# Changing a minibinder against a DUF3144 domain-containing protein

The target was a DUF3144 domain-containing protein from Pseudomonadota.

Target sequence: MAEETNQQPQQTQDGAQPQAGTQFPPEFFECVNEYLELTHKQSQKYGERNISLAVLFAAARFNAHVFLTLVKPIDAANERKPFLDYMTTMYRRMLNEHLDGFGEERGIDVGDSELADEYRAAGIKIGRLKQDAETAAANQ

Starting minibinder: NEAKRAFLANIKASAEYIQKFPAELRRQYYGMFIRWVKIFINKNKDAPKDIREAARSLLAKLERLYEEAKAE

Here is the predicted structure of the unmutated complex.
Amino acid sequence: MAEETNQQPQQTQDGAQPQAGTQFPPEFFECVNEYLELTHKQSQKYGERNISLAVLFAAARFNAHVFLTLVKPIDAANERKPFLDYMTTMYRRMLNEHLDGFGEERGIDVGDSELADEYRAAGIKIGRLKQDAETAAANQ
Amino acid sequence: NEAKRAFLANIKASAEYIQKFPAELRRQYYGMFIRWVKIFINKNKDAPKDIREAARSLLAKLERLYEEAKAE
């Protein structure tokens, strides 16, 4: 079980890797929804900026604990950098995905996605890729 | 190939579970699932026929769910 949560982001060559090899069953979204409900409630009381930071702090604290629970003490020093690289890559990818989705849904230009090449290869026209395709079509 | 089938099955099950969510949240997740499945299709053009057909069927379903959520 521990090793499944420590998958490296680029290990899944099946193309089923939007979230670094994590599978997304219904219970994952149930948990996510519970967290979002809590953050909404706390944000009403403490403000969104404060809760944004608190969520990051809690996530870092918990994931550091998980690392030290799952990695043998003798391996911890050697595994630190791969773990940090994995977690930050995962989080950055998820931020891109949500920014891209929110921007499209709300009609806001959120800038160039770091996932743009992957979107383009898949024929996904979102954000600036959508605008670029419209401009190209107009110039023909 | 077992992991590819599991990925598609999990997305399908999650899409069904999410139907109880508010429309705004459903639009957001279905949009993201559509993009995930499109990327999957692009990266798995050489997968067995059952996997390719399951992915296309799932994509069609997600697109319908997305449009339904938008209409609300």
């Amino acid at each position: 079980m521990a090793e499944e949560t420590n998958q490296q982001p680029q290990q899944t060559q099946d193309g089923a890797q939007p979230q670094a090899g994590t599978q997304f069953p219904p219970e994952f979204f149930e948990c996510v929804n519970e967290y979002l409900e809590l953050t909404h409630k706390q944000s009403q009381k403490y403000g969104e900026r404060n809760i944004s930071l608190a969520v990051l702090f809690a996530a870092a604290r918990f994931n550091a604990h998980v690392f030290l629970t799952l990695v043998k003490p003798i391996d911890a020093a050697n595994e630190r950098k791969p773990f940090l690289d994995y977690m930050t890559t995962m989080y950055r990818r998820m931020l891109n995905e949500h920014l891209d989705g929110f921007g499209e849904e709300r009609g806001i230009d959120v800038g160039d996605s770091e996932l743009a090449d992957e979107y383009r290869a898949a024929g996904i026209k979102i954000g600036r890729l959508k605008q670029d395709a419209e401009t190209a079509a107009a110039n023909q | 190939n077992e992991a590819k089938r599991a990925f598609l099955a999990n997305i399908k099950a999650s899409a069904e579970y999410i139907q109880k969510f508010p429309a705004e949240l459903r639009r957001q997740y279905y949009g993201m699932f559509i993009r995930w499945v499109k990327i999957f299709i692009n990266k798995n053009k050489d997968a067995p026929k059952d996997i390719r057909e399951a992915a296309r069927s799932l994509l069609a379903k997600l697109e319908r769910l997305y449009e339904e959520a938008k209409a609300e």

All structures and binding outcomes here are computer predictions, not measurements.

Mutant 1. The predicted verdict on F33H in the binder was much weaker binding. F33, in the binder's second helix, had packed against target F29, and with histidine there the model found no reliable binding arrangement. A smaller, more polar ring was probably a poor partner for that hydrophobic side chain. The starting design remained the current lead.

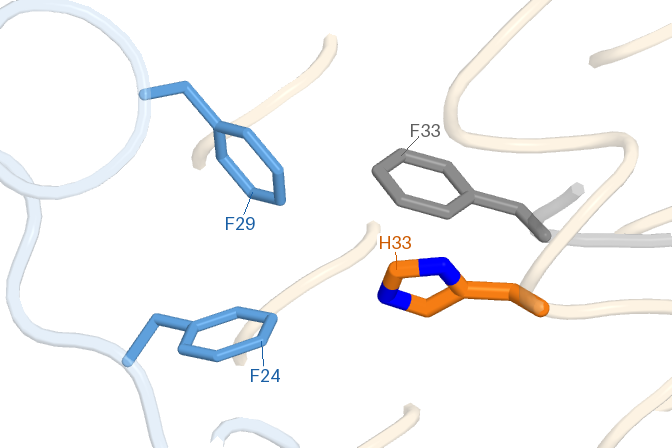
Binder change F33H near target F24 and F29, with the old side chain gray, the new one orange and target residues blue. In every panel, a dashed line is a polar contact in that particular model; the description keeps to bonds found in a majority of the models.

Mutant 2. N10Q with K38V sharply weakened predicted binding. In the binder's first helix, N10 had hydrogen-bonded to target Q23 and touched target P25, while K38 in the second helix had rested on target I124. The mutant could not be placed with confidence. Glutamine's extra length or valine's short reach might have been responsible, and neither was kept.

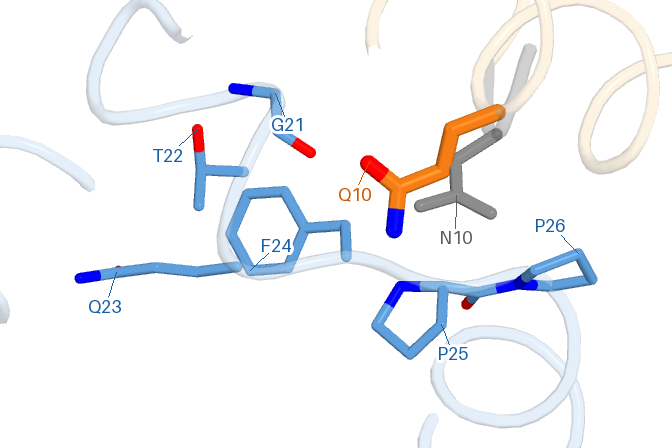
Binder change N10Q beside target residues G21 through P26.

Mutant 3. If A13S and S14L were made, the model suggested, binding would be badly compromised. Serine at binder position 13 lost alanine's steady contact with target P26. Leucine at 14 lay against target F24, P26 and F29, but could not make serine's hydrogen bonds to the backbone of target F24 and P25. Either loss could have mattered, and the current lead stood.

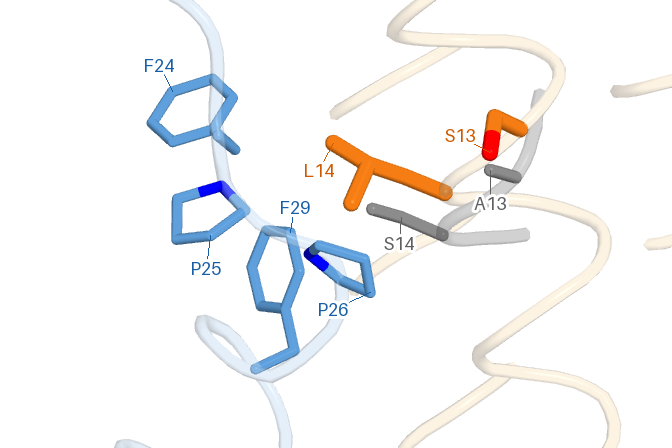
Binder changes S14L and A13S with target F24, P25, P26 and F29.

Mutant 4. For I18F with K43Q, the computed verdict was improved binding. Binder position 18, in the first helix, still met target F29, now with an aromatic ring. In the second helix, Q43 replaced lysine's salt bridge to target E118 with a hydrogen bond. Binder Y17 also gained contact with target F29 and a hydrogen bond to target N33, although binder F21 and M32 lost contacts. A better fit around target F29 was plausible, but neither change was tested alone. Both were carried forward in the current lead.

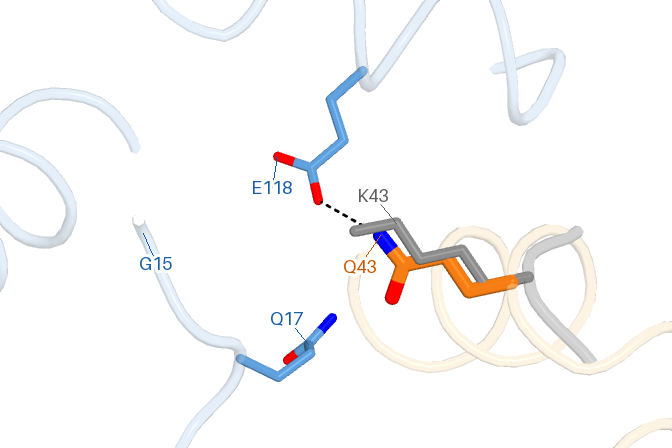
Binder change K43Q with target G15, Q17 and E118.

Mutant 5. R35E with I39V greatly weakened predicted binding, leaving no trustworthy model of the complex. In the second helix, binder R35 had lain across target I124 and I126, and binder I39 against target E118 and I124. Both replacements were shorter, and glutamate reversed a charge near acidic target residues. Lost packing or repulsion might explain the result, and the pair was dropped.

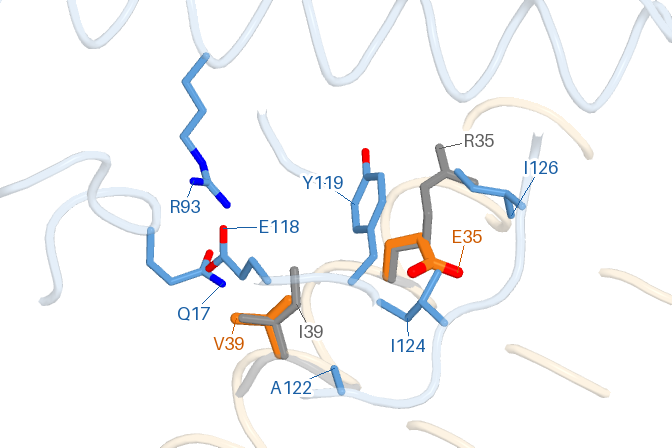
Binder changes I39V and R35E, laid onto the earlier design's pose, near target E118, Y119, I124 and I126.

Mutant 6. Were W36H and N42I made, binding would be expected to suffer severely. Binder W36 had packed against target F24, whereas histidine gave up that contact and hydrogen-bonded to target Q23 and E97. Binder I42 touched target A121 and A122, just as asparagine had. The binder also lost hydrogen bonds from the backbone of A3 and F7 to target Q23, and from Q43 to target E118. The new polar contacts apparently did not compensate, though the blame could not be divided. The current lead was retained.

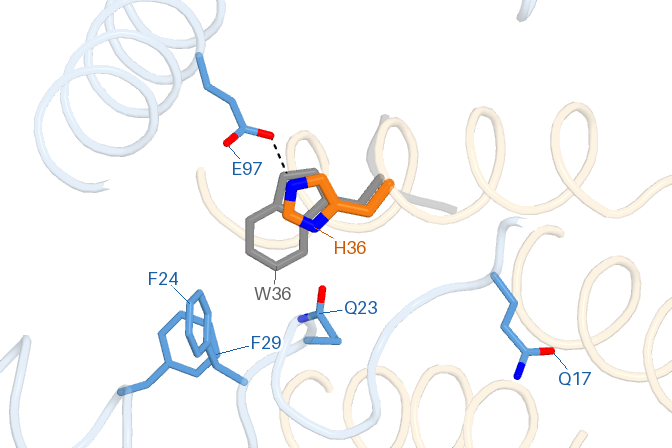
Binder change W36H among target Q23, F24, F29 and E97.

Mutant 7. The modelled verdict on A6H with Y17M was worsened binding. Binder position 6 only grazed target Q23, before and after. Binder M17 kept tyrosine's contacts with target P26 and E30, but lost the packing against target F29 and the hydrogen bond to target N33. That made the missing ring and hydroxyl the likelier cause. Neither change was adopted.

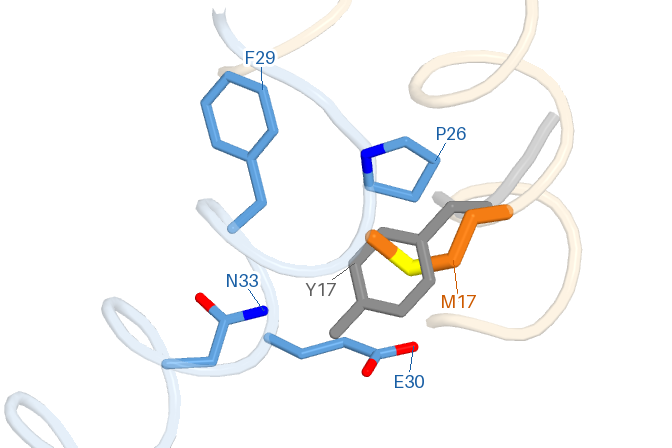
Binder change Y17M facing target P26, F29, E30 and N33.

Mutant 8. A3L with R35I weakened predicted binding by a wide margin. Near the binder's N-terminus, L3 only brushed target T12, and the backbone hydrogen bonds from binder positions 3 and 7 to target Q23 disappeared. Binder I35 touched target Y119 and I124 but no longer reached I126. With two regions disturbed, the cause remained uncertain, and the current lead stayed.

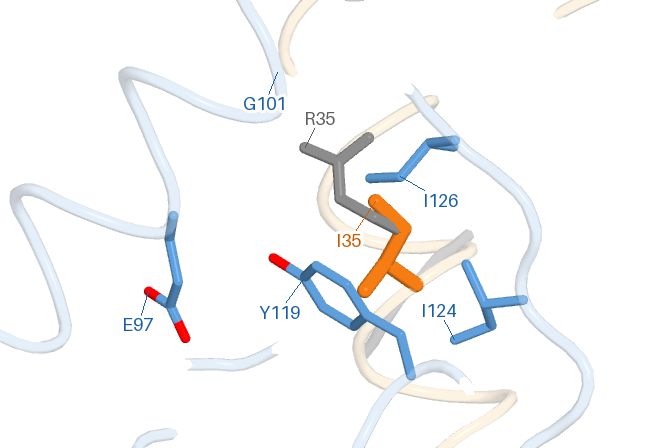
Binder change R35I near target Y119, I124 and I126.

Mutant 9. If S14F were made, predicted binding would be compromised. The new ring packed against target F24, P26 and F29, but serine's hydrogen bond to the backbone of target F24 was gone. Binder N10 picked up a bond to that backbone, while binder F7 lost its bond to target Q23. Extra hydrophobic contact seemed a poor trade for a small hydroxyl at this spot, so serine was kept.

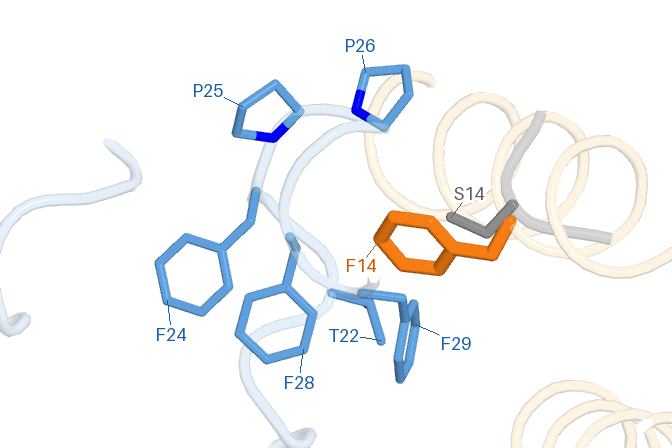
Binder change S14F against target F24, P25, P26 and F29.

Mutant 10. For A3F, the predicted verdict was far poorer binding. Phenylalanine settled against target A20 and T22, and the backbone hydrogen bonds from binder positions 3 and 7 to target Q23 were lost, as in mutant 8. Binder N10 and Y17 also lost their packing on target P25 and F29, respectively. A bulky residue here may have displaced the target segment running alongside the first helix. The current lead kept its alanine.

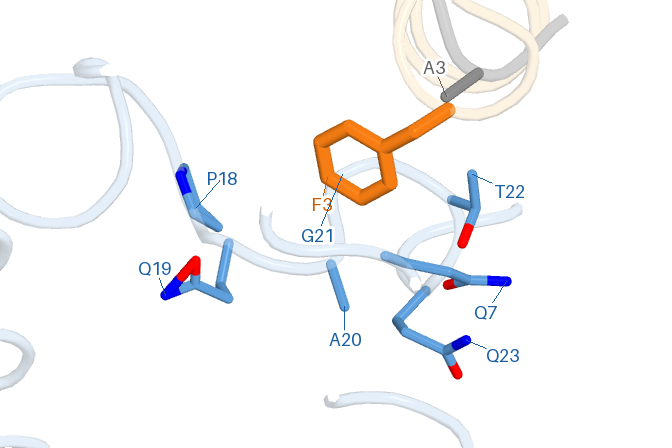
Binder change A3F beside target residues P18 through Q23.

Mutant 11. Y29F with M32R markedly weakened predicted binding, and no dependable complex emerged. Binder Y29 had packed against target F29, while binder M32 had only lightly touched target F29 and H98. The changes removed a hydroxyl and put a charge beside an aromatic patch. The charge may have been hard to accommodate, but the contacts could not settle the cause. Both were discarded.

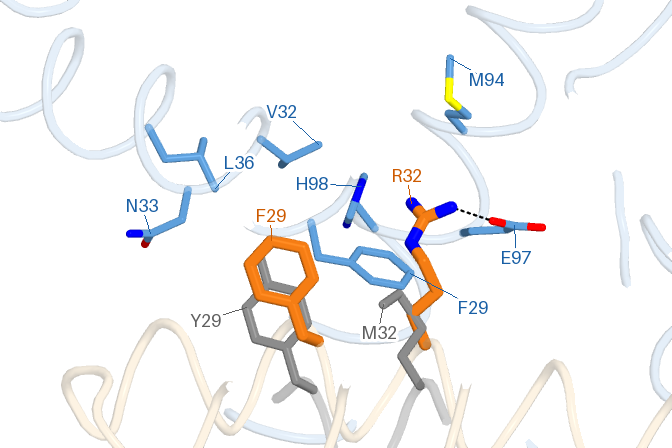
Binder changes Y29F and M32R near target F29, E97 and H98.

Mutant 12. With S14I in place, binding would probably be heavily compromised, according to the model. Isoleucine touched target F24 and F29 without serine's hydrogen bond to the target backbone, and the binder shifted. Binder Y17 and K20 gained polar contacts with target E30, but contacts with target Q23, P25 and P26 were lost. As with leucine and phenylalanine, a larger nonpolar side chain seemed unable to do serine's job. The current lead was unchanged.

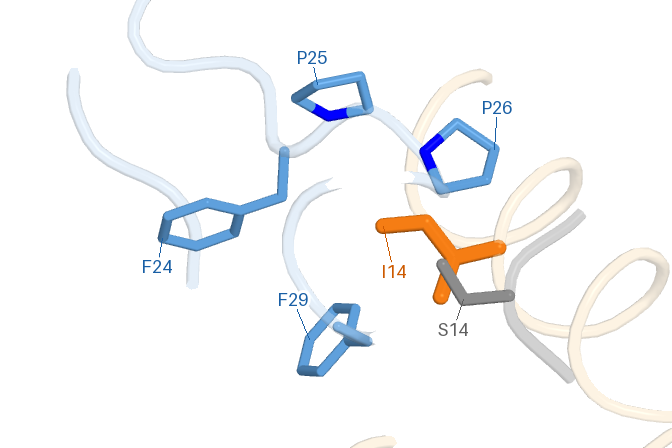
Binder change S14I with target F24, P25, P26 and F29.

Mutant 13. The computed verdict on Y29K with R35I was greatly worsened binding. The mutant had no convincing placement on the target. Lysine replaced the binder ring that had met target F29, and isoleucine shortened the side chain that had spanned target I124 and I126. Either might have undermined the packing, and neither was carried forward.

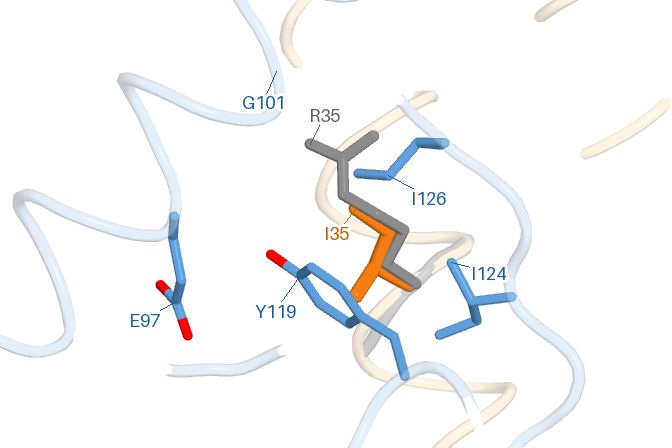
Binder change R35I, laid onto the earlier design's pose, near target Y119, I124 and I126.

Mutant 14. Q28H strengthened predicted binding. In the binder's second helix, glutamine had packed only against target F102. Histidine kept that contact, added packing on target H98, G101 and E105, and hydrogen-bonded to target H98 and E105. Its flat ring, with nitrogens able to donate or accept hydrogen bonds, appeared to suit this partly aromatic, partly polar surface. The gain came even though binder R27 lost its salt bridge to target E105. Q28H joined I18F and K43Q in the current lead.

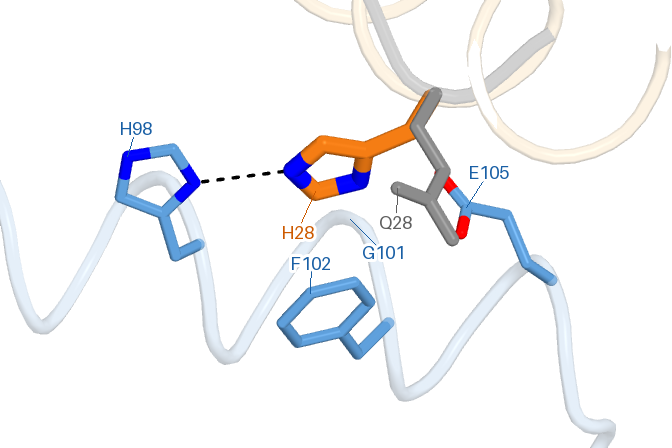
Binder change Q28H among target H98, G101, F102 and E105.

Mutant 15. If F7L and F33I were made, binding would be expected to weaken. Binder L7 only skimmed target Q19, Q23 and F24, without the earlier backbone hydrogen bond to target Q23. Binder I33 made no lasting target contact where phenylalanine had met target F29, and binder Y29 lost that partner too. Together with mutant 1, this suggested that position 33 benefited from a large nonpolar ring, although F7L may have contributed. The current lead held.

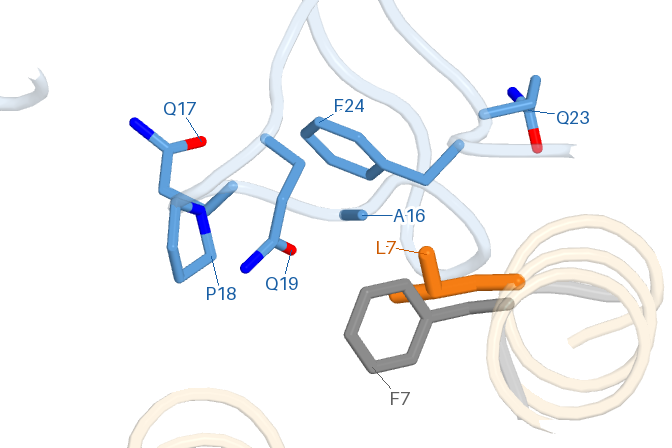
Binder change F7L near target Q19, Q23 and F24.

Mutant 16. For R35L with I39M, the predicted verdict was much worse binding. Both new side chains still touched target Y119 and I124, but binder position 35 lost target I126 and position 39 lost target E118. The hydrogen bonds from binder Q43 to target E118 and from binder S14 to the backbone of target P25 also vanished. Arginine's long reach may have mattered, though it was never replaced on its own. The pair was not kept.

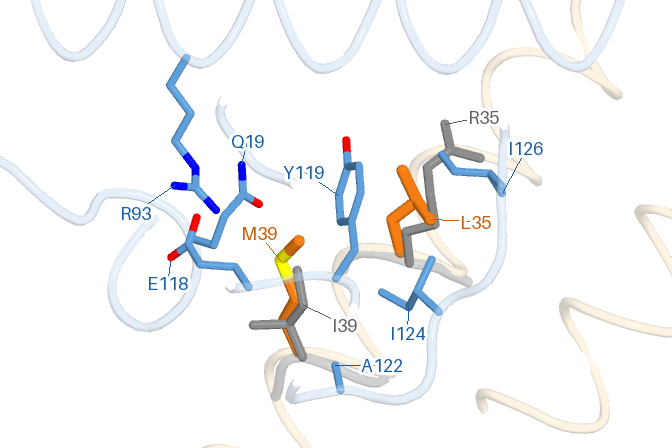
Binder changes I39M and R35L near target E118, Y119, I124 and I126.

The best design overall was mutant 14, carrying I18F, Q28H and K43Q. Its predicted binding was far better than that of the starting design, and its interface was modelled with confidence.

Final minibinder: NEAKRAFLANIKASAEYFQKFPAELRRHYYGMFIRWVKIFINQNKDAPKDIREAARSLLAKLERLYEEAKAE

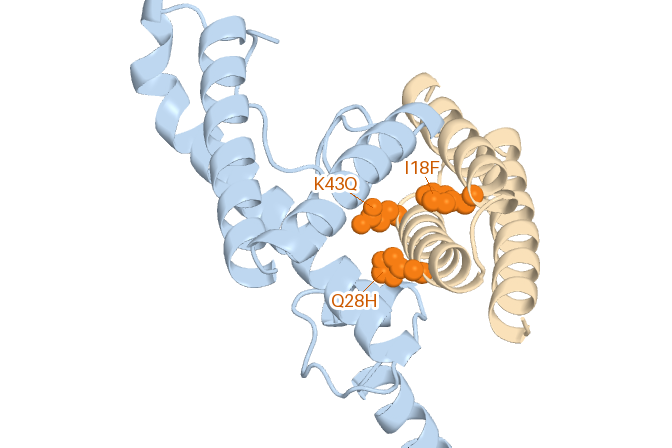
The whole final complex, with the target pale blue, the binder pale orange and side chains that differ from the start shown as orange spheres.

The predictions favored surrounding target F29 with aromatic side chains at binder positions 17, 18, 29 and 33, with Y17 also hydrogen-bonding to target N33. Along target Q23 to P26, they favored small or polar binder residues: A3, N10, A13 and especially S14, whose hydroxyl met the target backbone. The clearest single gain was histidine at binder position 28, facing target H98, F102 and E105.

Further along the second helix, the favored design kept W36 against target F24 and E97, the long R35 across target Y119, I124 and I126, I39 against target Y119 and I124, and Q43 bonded to target E118. These preferences were less certain because they came from paired changes.

The predictions argued against bulky nonpolar residues at binder positions 3 and 14 and histidine at 33. More tentatively, they disfavored shortening R35, removing the aromatic rings around target F29, or placing a positive charge at binder position 29 or 32.